# An antibody Fv against the archaeal UPF0145 protein AYL29_005720

Target, UPF0145 protein AYL29_005720: MRNVIAVTSPGIPGYRVVEVLGIVTGSSVRTRGMGGRLMAGVEAMLGGRGEAYLMELEKARDEALRELLDKTARMGGNAVISVDFETTQILEGFVVVTVYGTAVKAVPE

Starting Fv: VH: QVQLVQSGAEVKKPGASVKVSCKASGYTLTEYPMHWVRQAPGQGLEWMGYINSDNGVIKYNEKFRGKATMTSDTSASTAYMELSSLRSDDTAVYYCARLTSVPLALLYWGQGTTVTVSS VL: DIVMTQSPSTLSASVGDRVTITCKASQDIYILLAWYQQKPGKAPKLLISDASSLQSGVPSRFSGSGSGTEFTLTISSLQPDDFATYFCQQTFTSPYTFGQGTKLEIK

The site includes a helical stretch of the target (Lys71, Ala73, Arg74, Met75), neighbouring strands (Arg16, Val18 to Ile23, Asn78, Lys105, Val107, Pro108) and the loop residues Met1, Arg2 and Gly76. Binder residues are marked heavy or light, and numbering runs sequentially along each chain, without an antibody scheme.

Every structure and outcome here is computed, not measured. Each variant is compared with the parent, meaning the best design up to that point.

## CDR-H1, CDR-H2 and CDR-L1

What does heavy P33I + K59R do? It is predicted to impair binding severely. In the parent, heavy Pro33 in CDR-H1 rests against target Met75, while heavy Lys59 in CDR-H2 only grazes target Glu19. The variant cannot be placed reliably on the target. A branched isoleucine may fit against methionine less well than the compact proline ring, but either swap could be responsible. Neither is kept.

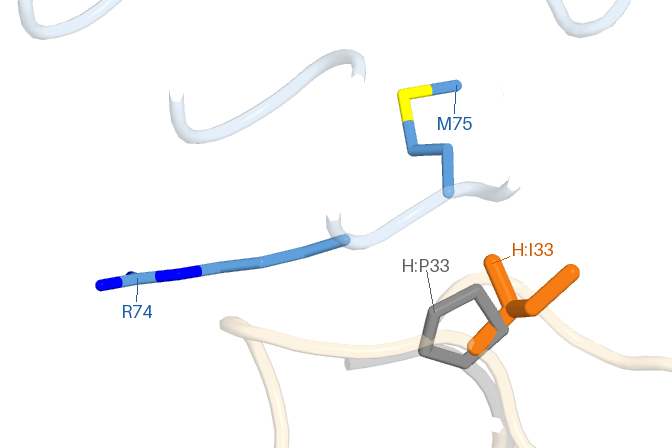
Heavy P33I is shown beside target Arg74 and Met75, with the old side chain gray, the new one orange and target residues blue. The close-ups each come from a single predicted structure, whose polar contacts are dashed; a bond that most other predictions lack is treated as absent in the text.

How does heavy Y32A + light Y30I fare? The modelled interface deteriorates sharply, so the parent stays. Heavy Tyr32 in CDR-H1 lies against target Arg74, and light Tyr30 in CDR-L1 covers target Val107 and Pro108. With both rings gone, no dependable binding arrangement emerges. Losing broad aromatic surfaces at separate parts of the site is a plausible cause, though their shares cannot be separated.

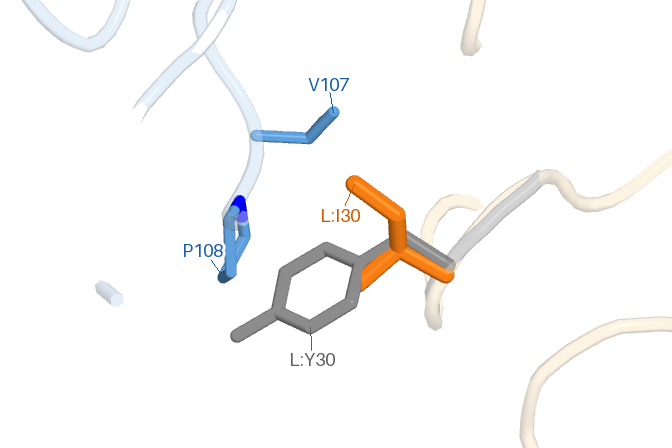
Light Y30I appears with target Val107 and Pro108, the variant overlaid on the parent's pose.

What about heavy K59Y + light Y30I? This pair is predicted to impair binding greatly and is dropped. Heavy Lys59 has only a marginal contact with target Glu19 to lose, whereas light Tyr30 sits against target Val107 and Pro108. The variant's placement is again uncertain. Suspicion falls on the recurring Y30I, but removing a positive charge near Glu19 may matter too.

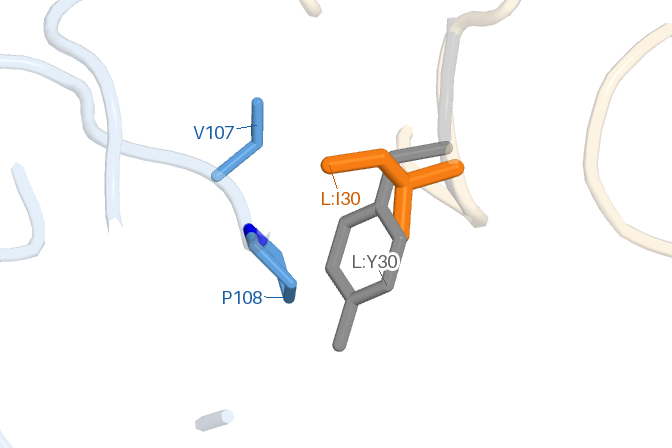
Superimposed on the parent's pose, light Y30I is drawn with target Val107 and Pro108.

## Target Arg2, the helix and the strands

What follows from heavy V102D in CDR-H3? The modelled interface improves, and this variant becomes the parent. Heavy Val102 leans on target Arg2, which the new aspartate only brushes. Elsewhere, heavy Lys59 gains a hydrogen bond to the backbone of target Val20 and light Thr93 gains one to target Glu19, while light Tyr96 stops packing against Glu19. A negative charge probably suits the surroundings of an arginine, although no salt bridge appears and the benefit may come from the wider adjustment.

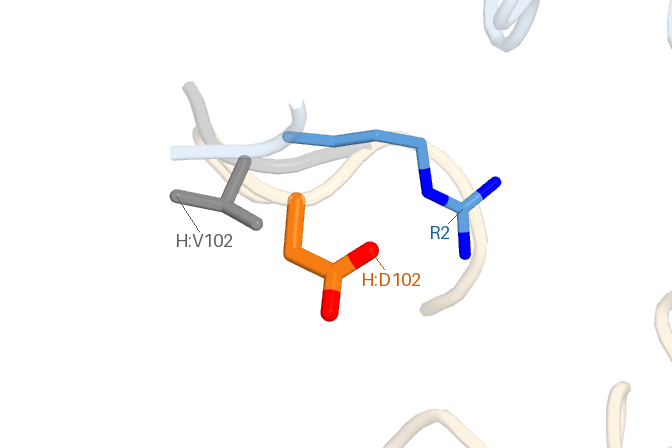
Heavy V102D is shown next to target Arg2.

How does the complex respond to heavy Y32E + N52V? The modelled interface deteriorates badly, and both swaps are discarded. In the parent, heavy Tyr32 packs against target Arg74 and heavy Asn52 in CDR-H2 skims target Met75; the variant has no trustworthy pose. Glutamate might seem a natural partner for arginine, but it cannot supply a ring's flat surface. Valine could also disturb CDR-H2, so the cause remains open.

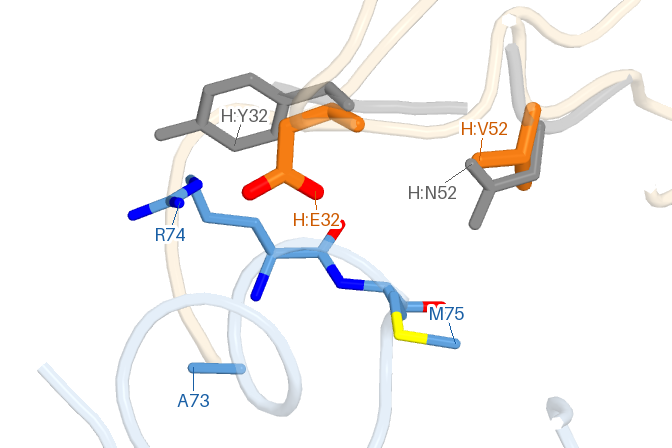
Heavy Y32E + N52V is laid onto the parent's pose near target Ala73, Arg74 and Met75.

What happens with heavy Y50N + light T91P? The swaps are predicted to impair binding severely, leaving the parent in place. Heavy Tyr50 in CDR-H2 just reaches target Leu21, and light Thr91 in CDR-L3 hydrogen-bonds through its backbone to target Lys105. The variant finds no convincing position. Proline restricts backbone geometry and might misalign that bond, while shrinking heavy Tyr50 might remove support from nearby loops.

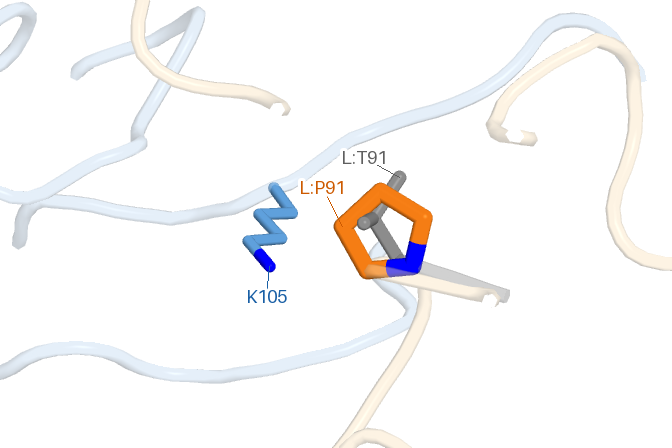
Light T91P is drawn with target Lys105.

Where does light Y30F + D50Q lead? The modelled interface deteriorates, and the pair is not carried forward. Light Phe30 preserves the packing against target Val107 and Pro108. Light Asp50 in CDR-L2, however, forms a salt bridge with target Arg2, whereas neutral glutamine merely grazes target Met1. At target Glu19, light Thr93 loses its hydrogen bond and light Tyr96 regains packing. The lost charge pair is the likeliest explanation, though the missing tyrosine hydroxyl cannot be excluded.

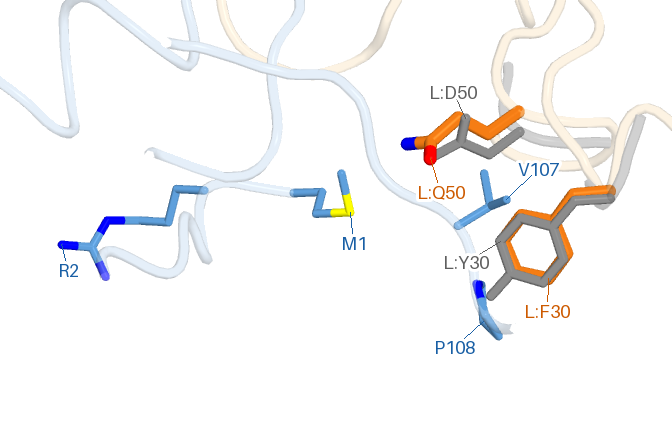
Light Y30F + D50Q appears with target Met1, Arg2, Val107 and Pro108.

## CDR-H3 and the surrounding loops

What is the effect of heavy P103A in CDR-H3? The modelled interface improves greatly, making this the new parent. Neither proline nor alanine holds a steady contact with the target, and the backbone of heavy Glu31 even loses its hydrogen bond to target Arg74. The contacts therefore do not explain the gain. One possibility is that removing proline's constraint lets the loop adopt a more suitable shape.

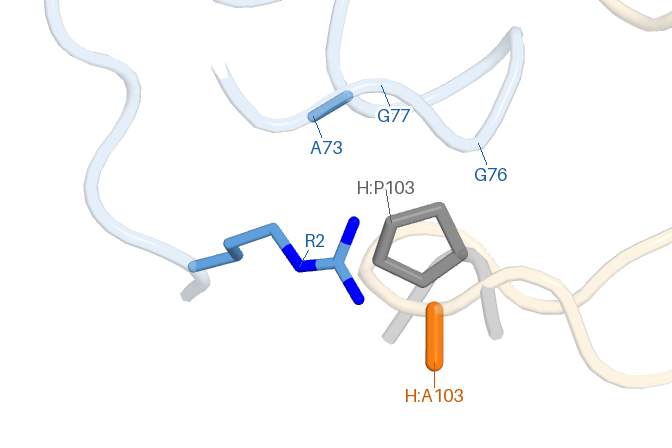
Heavy P103A is shown among target Arg2, Ala73, Gly76 and Gly77.

How does heavy N52L + light Y30I compare? It is predicted to impair binding heavily and is set aside. The swaps replace heavy Asn52, at the edge of target Met75, and the light Tyr30 ring over target Val107 and Pro108. No reliable complex results. Every variant containing Y30I fares poorly, as do both with a hydrophobic residue at heavy position 52, but none of these swaps is tested alone.

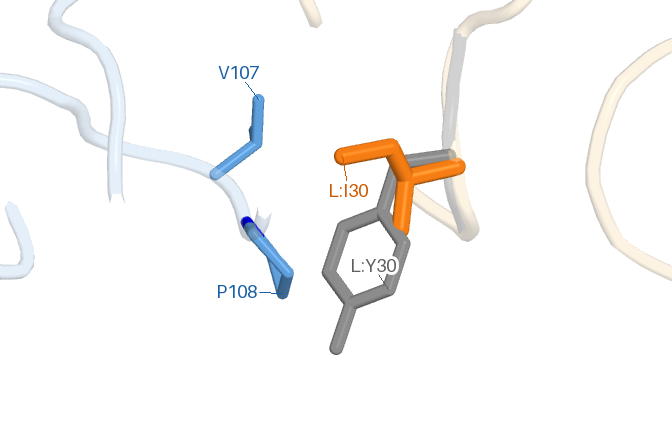
Light Y30I is pictured by target Val107 and Pro108, with this variant placed in the parent's pose.

What does light F92V do in CDR-L3? The modelled interface is essentially unchanged, and the parent keeps phenylalanine. Light Phe92 nestles against target Val18 and Val107, while valine makes only glancing contact with these and with target Glu19 and Lys105. Light Leu32 also loses its packing against Lys105. In possible compensation, heavy Glu31 recovers its backbone bond to target Arg74 and light Tyr30 gains a hydrogen bond to target Arg16.

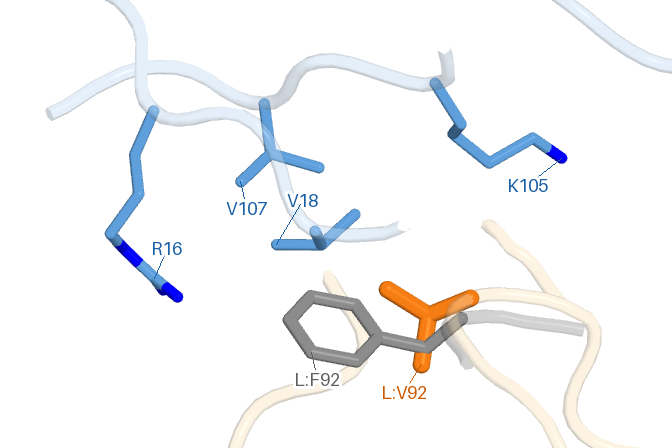
Light F92V is drawn with target Arg16, Val18, Lys105 and Val107.

What comes of heavy A103G + light L32Y? The pair is predicted to improve binding, and both swaps pass into the parent. Unlike alanine, heavy Gly103 forms a backbone-to-backbone hydrogen bond with target Ala73. In CDR-L1, light Leu32 packs against target Lys105, whereas tyrosine only skims target Asn78 and Val107.

Other contacts shift as well. Heavy Leu104 moves from target Gly76 to Arg2, heavy Glu31 regains its backbone bond to target Arg74, and light Tyr30 trades packing against target Pro108 for a hydrogen bond to its backbone. Glycine's flexibility may let CDR-H3 approach the end of the helix, in keeping with the gain from removing proline, but neither swap can be credited alone.

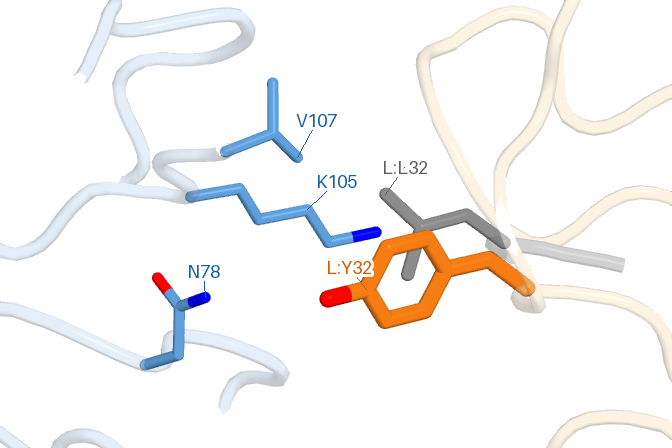
Light L32Y appears beside target Asn78, Lys105 and Val107.

How does heavy L99I + S101T in CDR-H3 turn out? The modelled interface deteriorates steeply, so the parent stands. Heavy Ile99 meets target Met75 as leucine does, and heavy Thr101 brushes target Ala73 and Arg74 where serine brushes only Arg74. The losses lie elsewhere: heavy Pro33 leaves Met75, heavy Glu31 loses its bond to Arg74, and heavy Leu104 slips from target Arg2 back to Gly76. Light Tyr32 does gain packing against target Lys105. Both new side chains branch next to the backbone, which may reshape the loop and displace CDR-H1 from the helix.

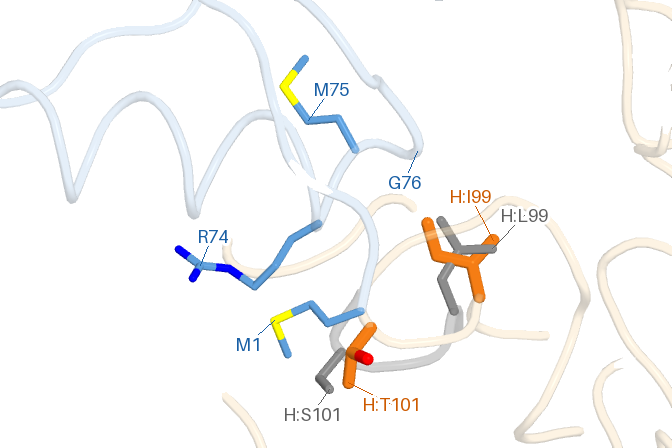
Heavy L99I + S101T is shown with target Met1, Arg74, Met75 and Gly76.

## The light-chain side

What changes with light I31T in CDR-L1? Predicted binding stays about level, and the swap is not adopted. Light Ile31 has no lasting target contact, and threonine scarcely reaches target Arg2. Light Tyr32 gains packing against target Lys105, and light Thr93 against target Val18. Meanwhile, hydrogen bonds disappear from light Tyr30 to target Pro108 and from Thr93 to target Val18 and Glu19. The position seems peripheral, and these indirect changes may cancel out.

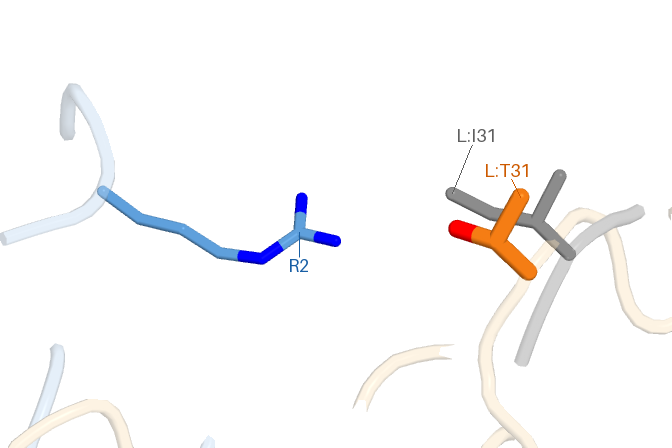
Light I31T is pictured near target Arg2.

And light Y96T in CDR-L3? This swap is predicted to impair binding severely and is rejected. Light Tyr96 hydrogen-bonds to both target Glu19 and Lys105, and with threonine the Fv has no well-defined placement. Threonine retains a hydroxyl but is much shorter, so reach and ring bulk probably matter. Because the swap stands alone, the loss can be assigned to this position.

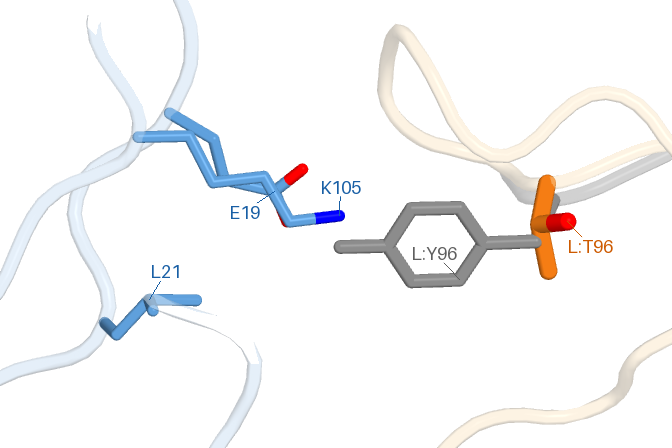
Light Y96T is overlaid on the parent's pose with target Glu19, Leu21 and Lys105.

What does light D50E do in CDR-L2? The modelled interface holds roughly steady, and the parent is retained. In this parent, light Asp50 only grazes target Arg2, without the earlier salt bridge. Glutamate makes no stable contact, and heavy Leu104 loses its packing against Arg2. Keeping the negative charge may explain the contrast with the D50Q variant, although that one has a different parent and a second swap.

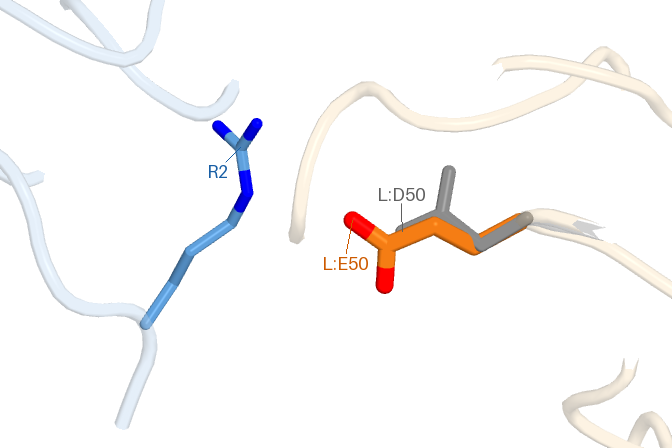
Light D50E is drawn alongside target Arg2.

## What this target wants from a binder

The best design overall comes from the heavy A103G + light L32Y variant. Relative to the start, it carries heavy V102D + heavy P103G + light L32Y. Its interface is confidently modelled, and its predicted binding is far better.

Final Fv: VH: QVQLVQSGAEVKKPGASVKVSCKASGYTLTEYPMHWVRQAPGQGLEWMGYINSDNGVIKYNEKFRGKATMTSDTSASTAYMELSSLRSDDTAVYYCARLTSDGLALLYWGQGTTVTVSS VL: DIVMTQSPSTLSASVGDRVTITCKASQDIYIYLAWYQQKPGKAPKLLISDASSLQSGVPSRFSGSGSGTEFTLTISSLQPDDFATYFCQQTFTSPYTFGQGTKLEIK

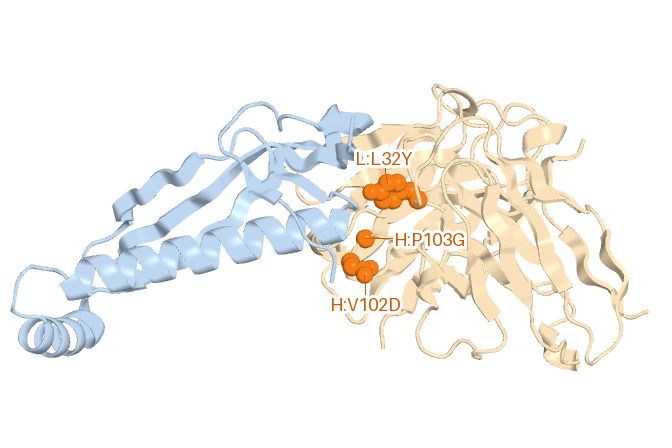
The whole final complex is shown with the target pale blue, the binder pale orange and the side chains that differ from the start as orange spheres.

Along the target's strands, the predictions favor polar partners for the charged residues. Light Tyr96 has the clearest support, reaching both target Glu19 and Lys105. Light Thr93 and Ser94 also hydrogen-bond to Glu19, heavy Lys59 forms a salt bridge with it, and the backbone of light Thr91 engages Lys105. Nearby, light Tyr30 and Phe92 cover the hydrophobic patch of target Val18 and Val107. A ring appears preferable at light position 30, while light position 92 tolerates valine.

At the helix, the favored arrangement sets heavy Tyr32 against target Arg74, heavy Pro33 and Leu99 against target Met75, and acidic heavy Asp54 opposite target Lys71. Next to it, heavy Asn55 bonds to the backbone of target Leu21 and Ile23. In CDR-H3, the predictions prefer aspartate to valine at heavy position 102, near target Arg2, and a small, unconstrained residue at heavy position 103. Light position 31 accepts threonine, and light position 50 accepts either acid.

The predictions argue most directly against shortening light Tyr96 to threonine. With less certainty, since the evidence comes from paired swaps, they also disfavor removing the rings at heavy 32, 33 or 50 or light 30, replacing heavy Lys59, making heavy 52 hydrophobic, neutralizing light 50, placing proline at light 91, and branching next to the backbone at heavy 99 and 101.